A nanobody against a BlaI/MecI/CopY family regulator

The surface this nanobody covers is largely one helical face, where leucines, alanines and a phenylalanine lie among charged residues, with neighbouring helices and loops at its edges. It belongs to a BlaI/MecI/CopY family transcriptional regulator from Paludisphaera soli. All structures and outcomes here are computed predictions, untested by experiment.

Target sequence: MSTATEAPPSPPTARQLEILAFLVAYRDANGVLPTVREIGEALAIKSPNGVMCHLKALAKKGLLKRPRDGRSRSWVPVTICREVGCCPTCGRPRETETAVTE

Starting nanobody: QVQLQESGGGLVQAGGSLRLSCAASGSTSSIFIMGWYRQAPGKQRELVAVITSGSPNYADSVKGRFTISRDNAKNTVYLQMDSLRPEDTAVYYCNALTRRNLDRAYWGQGTQVTVSS

Computed backbone of the complex, before any changes:
Amino acid sequence: MSTATEAPPSPPTARQLEILAFLVAYRDANGVLPTVREIGEALAIKSPNGVMCHLKALAKKGLLKRPRDGRSRSWVPVTICREVGCCPTCGRPRETETAVTE
Amino acid sequence: QVQLQESGGGLVQAGGSLRLSCAASGSTSSIFIMGWYRQAPGKQRELVAVITSGSPNYADSVKGRFTISRDNAKNTVYLQMDSLRPEDTAVYYCNALTRRNLDRAYWGQGTQVTVSS
Repeated sequence: MSTATEAPPSPPTARQLEILAFLVAYRDANGVLPTVREIGEALAIKSPNGVMCHLKALAKKGLLKRPRDGRSRSWVPVTICREVGCCPTCGRPRETETAVTE
Repeated sequence: QVQLQESGGGLVQAGGSLRLSCAASGSTSSIFIMGWYRQAPGKQRELVAVITSGSPNYADSVKGRFTISRDNAKNTVYLQMDSLRPEDTAVYYCNALTRRNLDRAYWGQGTQVTVSS
């Protein structure tokens, strides 16, 4: 956790923590990350723009990697990349595909 | 480092009630969120309810019927399930995430809930 003179962005809201936890738990249970629609349905966020705003805020806070290719199921918690590795080209966690290009 | 144990599942008639419990043990001080998921045969595991520091959230399919609550002194989360329907039949899993290990969730072994019509 960041401290001292280079203060991090504001901490995530309770709602943003719920989204992050859902991403981690969903992938752990199902082997894939959820879509924006699945996030909204699971957490009763009716607007896709509302979900997107939260995802972007988490990315600005360094907790989520924004997808490079615009594909669905591509918002990746940074901690997953730290633990299992993420493809340097596409950004996806290595456990979903055998990582051959790092 | 975190162990979760669910209890309270069973067989119940439609319209009935059950209360699930999930007790956390081990390195519990860094748990920031706990939740309940369920999985019916052949389906993906789906979120039912989640709670942080007392702010609950529910899947639309259970709103108004299920209530999640947390007893911080006992490191236990509860799911009160009222007005049960046959489509609520599933294995219910408790989970937790810690601030230190946001790379994976901790899961219990699951408890079966069967709602007969």

Numbering runs sequentially along each chain, not by an antibody scheme. Each round makes substitutions in the incumbent, the best nanobody so far, which is initially the starting design.

Problem. What does p.Arg99Leu do in CDR3?

Solution. Predicted stability is essentially unchanged, and the incumbent stays. Neither side chain holds a steady contact with the target, so the added hydrophobicity apparently finds no partner.

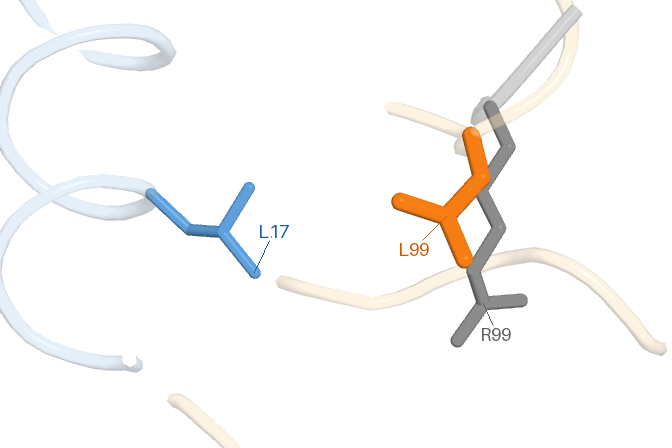
The p.Arg99Leu site near target Leu17, with the old side chain gray, the new one orange and the target blue. Each close-up shows one of several predicted models, with close polar atoms joined by dashes; only those that persist from model to model count as bonds in the text.

Problem. How does p.Phe32Leu in CDR1 fare alongside p.Ser55Asn in CDR2?

Solution. The pair is predicted to be neutral and is not kept. Leu32 loses the phenylalanine's contact with target Leu17, while Asn55 only grazes target Ala14 and Glu18. Neither position seems decisive in this design.

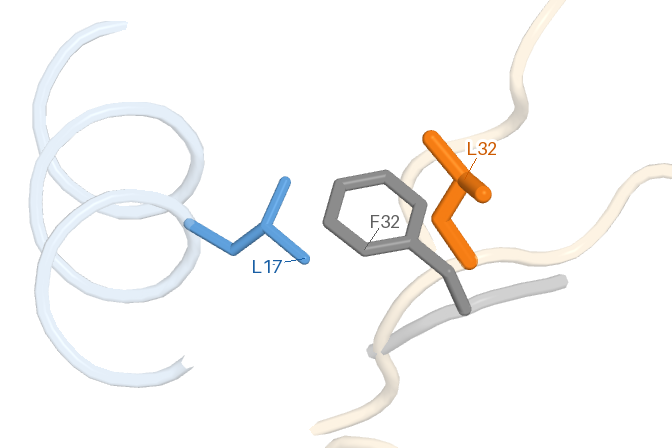
A view of p.Phe32Leu with target Leu17.

Problem. What follows from p.Leu102Gly in CDR3?

Solution. It is predicted to destabilize the complex and is dropped. Leu102 rests against target Thr79 and forms a backbone hydrogen bond to it. The variant has no reliable modelled pose, but glycine plausibly removes packing and loosens the loop.

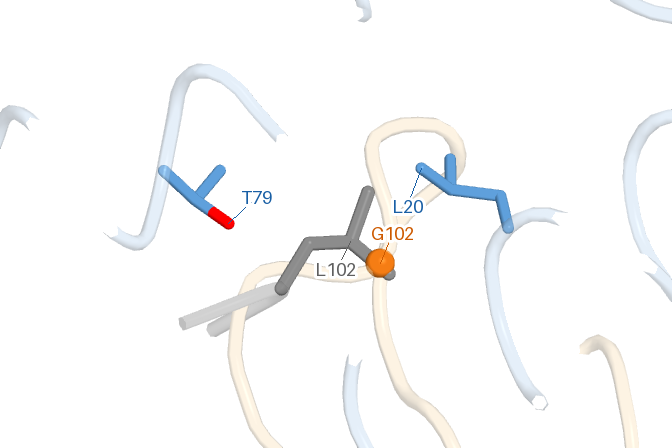
The p.Leu102Gly site with target Leu20 and Thr79.

Problem. What happens when CDR3 takes p.Asn101Tyr and p.Leu102Phe together?

Solution. The pair is predicted to stabilize the complex, and both enter the incumbent. Asn101 had no lasting contact, whereas Tyr101 lies against target Pro12, Leu17, Leu20 and Leu63. Phe102 keeps the backbone bond to target Thr79 and packs against Leu17, Leu20 and Ala21. Covering this nonpolar patch with rings probably helps, though the credit cannot be divided.

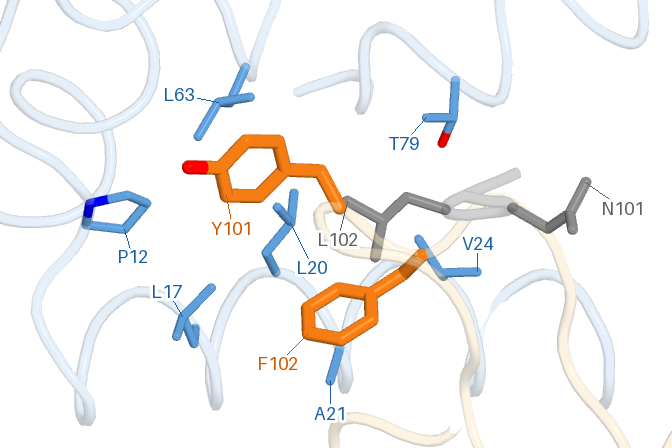
Both p.Asn101Tyr and p.Leu102Phe, with target Pro12, Leu17, Leu20, Ala21, Leu63 and Thr79.

Problem. What comes of p.Tyr58Ile in CDR2 with p.Ala105Tyr in CDR3?

Solution. Strong destabilization is predicted, and neither is kept. Tyr58 only brushed target Ala42, Leu43 and Ala44, while Ala105 sat against target Asp28. A ring may not fit in the alanine's place, but with two changes and no dependable pose, the cause is uncertain.

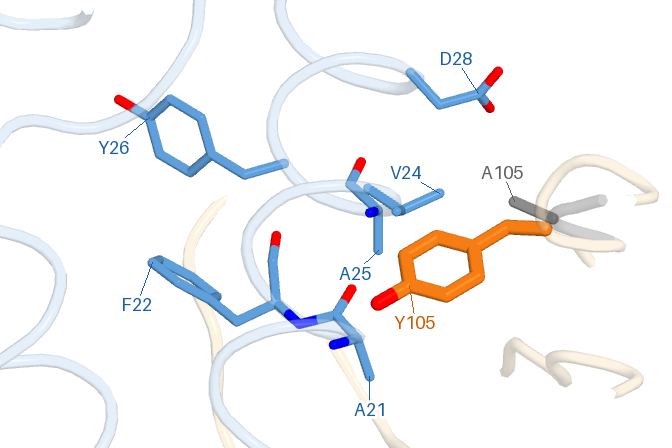
The p.Ala105Tyr variant laid onto the incumbent's pose, near target Val24, Ala25 and Asp28.

Problem. What does the added hydroxyl of p.Phe102Tyr do?

Solution. It is predicted to destabilize the complex, so Phe102 stays. The tyrosine keeps target Leu20 and reaches Leu63, but loses Leu17, Ala21 and the backbone bond to Thr79. A polar tip may sit poorly in this nonpolar spot and displace the ring.

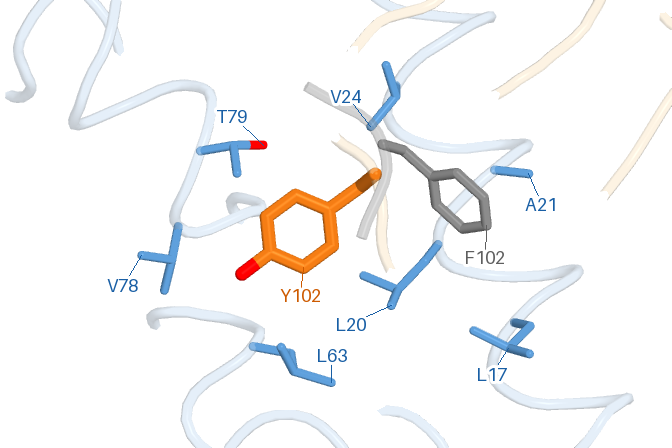
A view of p.Phe102Tyr with target Leu17, Leu20, Ala21, Leu63 and Thr79.

Problem. How does the complex respond to p.Phe32Asp?

Solution. Its predicted stability hardly moves, and the incumbent stands. Phe32 has no steady contact in this incumbent, and Asp32 merely skims target Leu17, so there is probably little to lose.

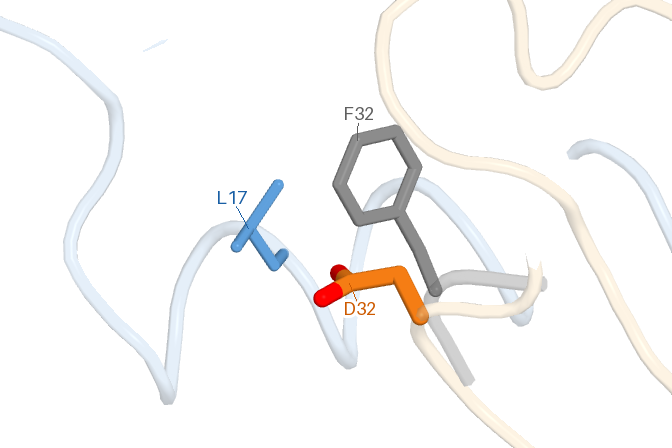
The p.Phe32Asp site with target Leu17.

Problem. What is the effect of p.Asp103Pro in CDR3?

Solution. Proline is predicted to stabilize the complex and is carried forward. Asp103 made only glancing contact with target Thr79, whereas Pro103 packs against target Leu20 and Val24. Its nonpolar ring likely suits them better than a charge does, and may stiffen the loop. Other contacts shift too: nanobody Phe32 gains target Ala21, and nanobody Phe102 trades target Leu17 for Thr79.

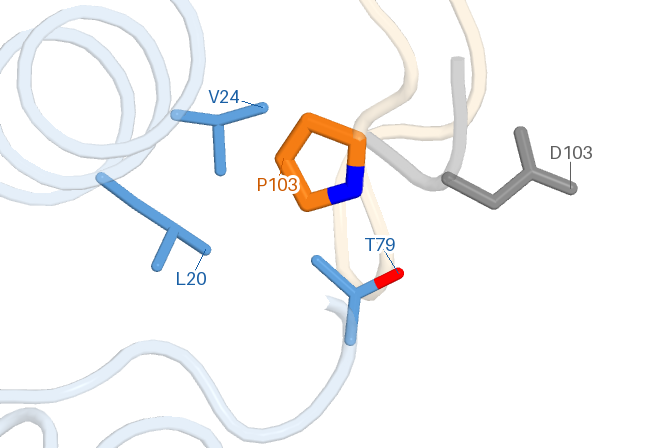
A view of p.Asp103Pro with target Leu20, Val24 and Thr79.

Problem. How does p.Arg100Tyr in CDR3 compare with the incumbent?

Solution. It too is predicted to stabilize the complex, and it becomes the incumbent. Arg100 lay against target Leu17 alone; Tyr100 spans Pro12, Leu17 and Leu63, taking over the Pro12 contact from nanobody Tyr101. A broad, uncharged ring seems to cover this hydrophobic patch better than arginine.

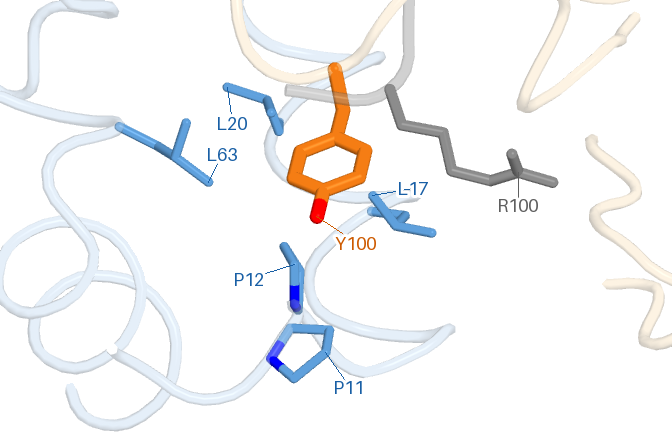
The p.Arg100Tyr site with target Pro12, Leu17 and Leu63.

Problem. What does p.Ala105Ser change?

Solution. Predicted stability stays level, and alanine remains. Its packing against target Asp28 gives way to light contact with Val24, Ala25 and Asp28. Serine is apparently small enough to fit but adds nothing.

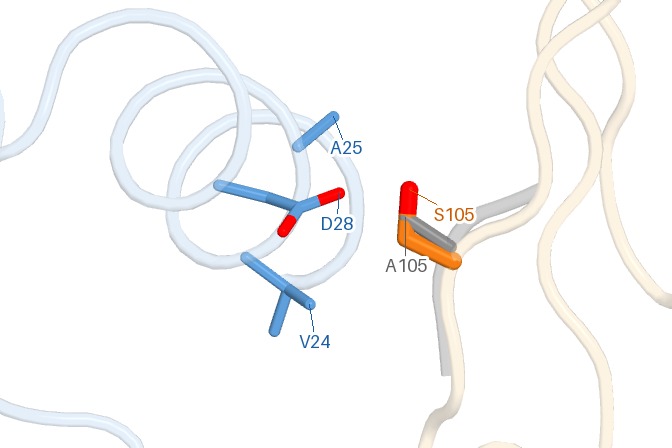
A view of p.Ala105Ser with target Val24, Ala25 and Asp28.

Problem. What results from combining p.Tyr101Ile and p.Pro103Leu?

Solution. They are predicted to destabilize the complex severely and are discarded. Leu103 meets target Leu20, Val24 and Thr79 just as proline did, and position 101 only exchanges a faint contact with target Leu63 for faint ones with Thr79 and Glu83. These contacts explain little. A change in loop shape is possible, since nanobody Tyr100 also loses target Pro12.

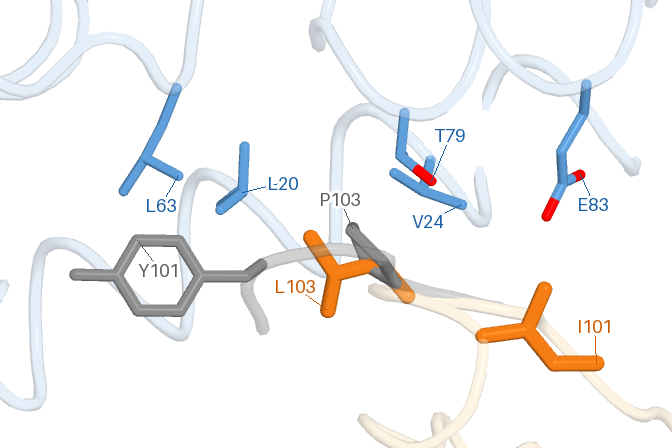
Both p.Tyr101Ile and p.Pro103Leu, with target Leu20, Val24, Leu63, Thr79 and Glu83.

Problem. What does p.Leu97Phe do in CDR3?

Solution. The prediction is a large destabilization, so leucine stays. Phe97 adds target Ala25 to the leucine's partners, Ala21 and Val24. However, nanobody Phe32 loses target Ala21, and nanobody Asn57 loses its hydrogen bond to the backbone of target Leu43. The bulkier ring may wedge the surfaces apart.

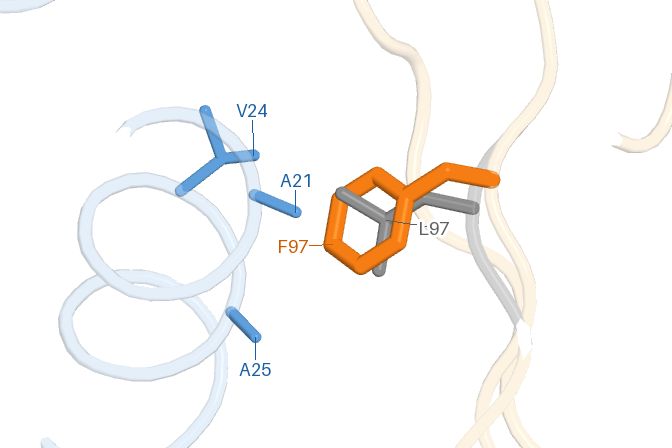
The p.Leu97Phe site with target Ala21, Val24 and Ala25.

Problem. How do p.Tyr101Trp and p.Phe102Leu fare together?

Solution. No appreciable change in stability is predicted, and the incumbent holds. Trp101 grazes target Leu63 as tyrosine did. Phe102 by now rests on target Arg82, and Leu102 keeps that contact while adding Thr79. Both positions appear to have become peripheral.

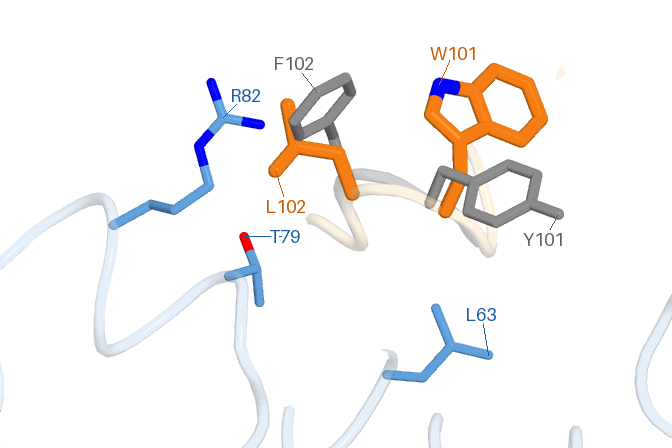
Both p.Tyr101Trp and p.Phe102Leu, with target Leu63, Thr79 and Arg82.

Problem. What follows from p.Asn95Ile with p.Ala105Lys, both in CDR3?

Solution. The pair is predicted to destabilize the complex greatly and is dropped. Asn95 lightly touched target Ala25, and Ala105 met target Asp28. Lysine could in principle pair with that aspartate, yet no trustworthy pose emerges. Crowding is plausible, but either substitution could be responsible.

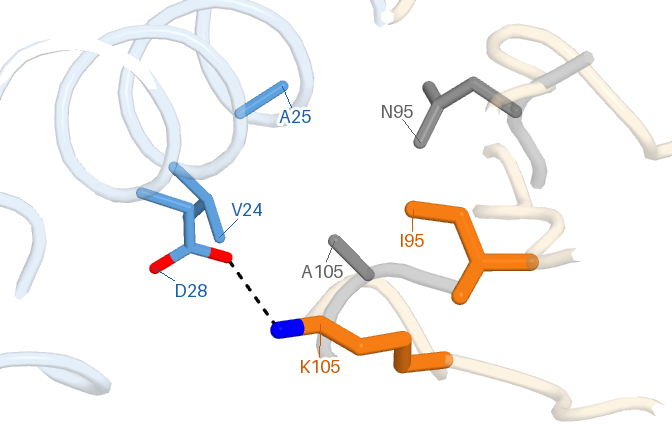
The p.Asn95Ile and p.Ala105Lys sites with target Val24, Ala25 and Asp28.

Problem. What happens when p.Tyr100Phe removes a hydroxyl?

Solution. Predicted stability is about the same, and tyrosine stays. Phe100 retains target Pro12 and Leu17, though not Leu63, suggesting that the ring does most of the work.

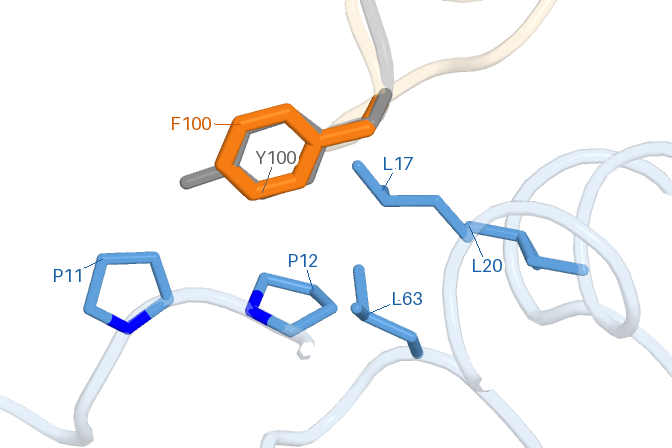
A view of p.Tyr100Phe with target Pro12, Leu17 and Leu63.

Problem. And what of p.Tyr100Thr?

Solution. Threonine is predicted to destabilize the complex sharply and is rejected. It only brushes target Leu17 and Leu20, giving up the packing across Pro12, Leu17 and Leu63. Together with the arginine and phenylalanine results, this points to a need for a broad nonpolar face.

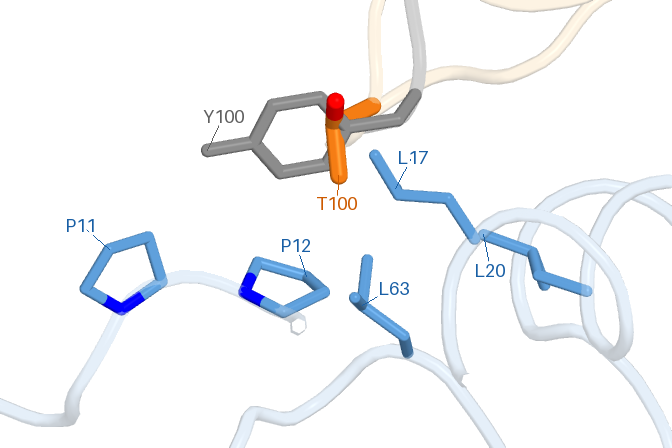
The p.Tyr100Thr site with target Pro12, Leu17, Leu20 and Leu63.

Problem. What does p.Phe32Asp do in the present incumbent?

Solution. This time it is predicted to destabilize the complex heavily, so Phe32 stays. The ring now lies against target Leu17 and Ala21. Aspartate keeps only Leu17, and nanobody Tyr100 loses its own contact with that leucine. The CDR3 substitutions seem to have drawn position 32 into a hydrophobic cluster where a charge is costly.

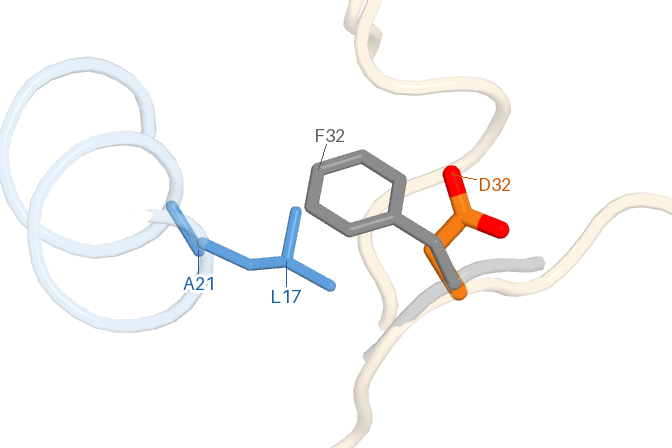
A view of p.Phe32Asp with target Leu17 and Ala21.

Problem. What comes of pairing p.Phe102Leu with p.Ala105Leu?

Solution. A large destabilization is predicted, and neither is kept. Leu102 only skims target Thr79 and Arg82. Leu105 reaches target Val24 and Ala25 as well as Asp28, but nanobody Phe32 loses target Ala21. Because Leu102 was tolerated beside Trp101, bulk at 105 is the likelier cause, though it is not isolated.

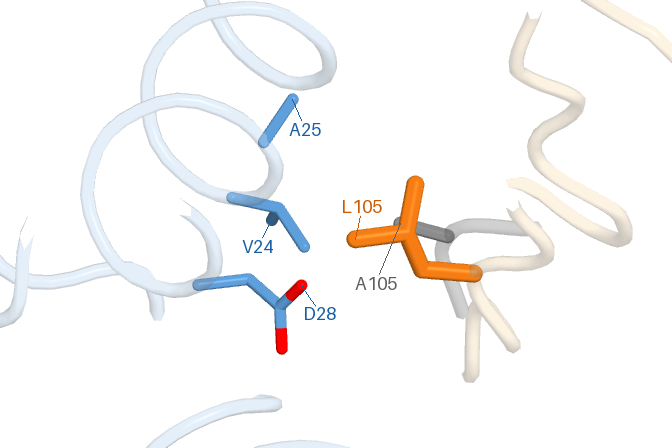
The p.Ala105Leu site with target Val24, Ala25 and Asp28.

The best design overall carries p.Arg100Tyr, p.Asn101Tyr, p.Leu102Phe and p.Asp103Pro. Its interface is confidently modelled, and its complex is predicted to be far more stable than the starting one.

Final nanobody: QVQLQESGGGLVQAGGSLRLSCAASGSTSSIFIMGWYRQAPGKQRELVAVITSGSPNYADSVKGRFTISRDNAKNTVYLQMDSLRPEDTAVYYCNALTRYYFPRAYWGQGTQVTVSS

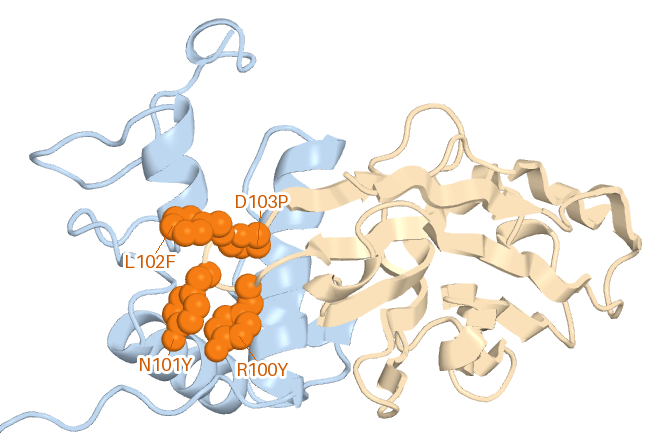
The whole final complex, with the target pale blue, the nanobody pale orange and the side chains that differ from the start as orange spheres.

The predictions favor close nonpolar coverage of this target. They prefer an aromatic ring at nanobody position 100 over target Pro12, Leu17 and Leu63, proline at 103 against target Leu20 and Val24, and phenylalanine at 32 against target Leu17 and Ala21. Leucine suits 97, and alanine or serine suits 105. Positions 101 and 102 accept some other large hydrophobic residues once Tyr100 and Pro103 are present.

Contacts whose nanobody residues were never varied complete the modelled interface. Ile33, Tyr37, Leu47, Val50 and Trp107 supply packing, while Gln44, Arg45, Asn57 and Trp107 form hydrogen bonds to target Tyr26, Asn30, Glu18 and Asp28, respectively.

The predictions argue against a small polar residue at 100, aspartate at 32 once its ring is engaged, and a ring at 97. Glycine and tyrosine at 102 fared poorly in the earlier designs. Bulk at 105 is also best avoided, although it was only ever tried alongside another substitution.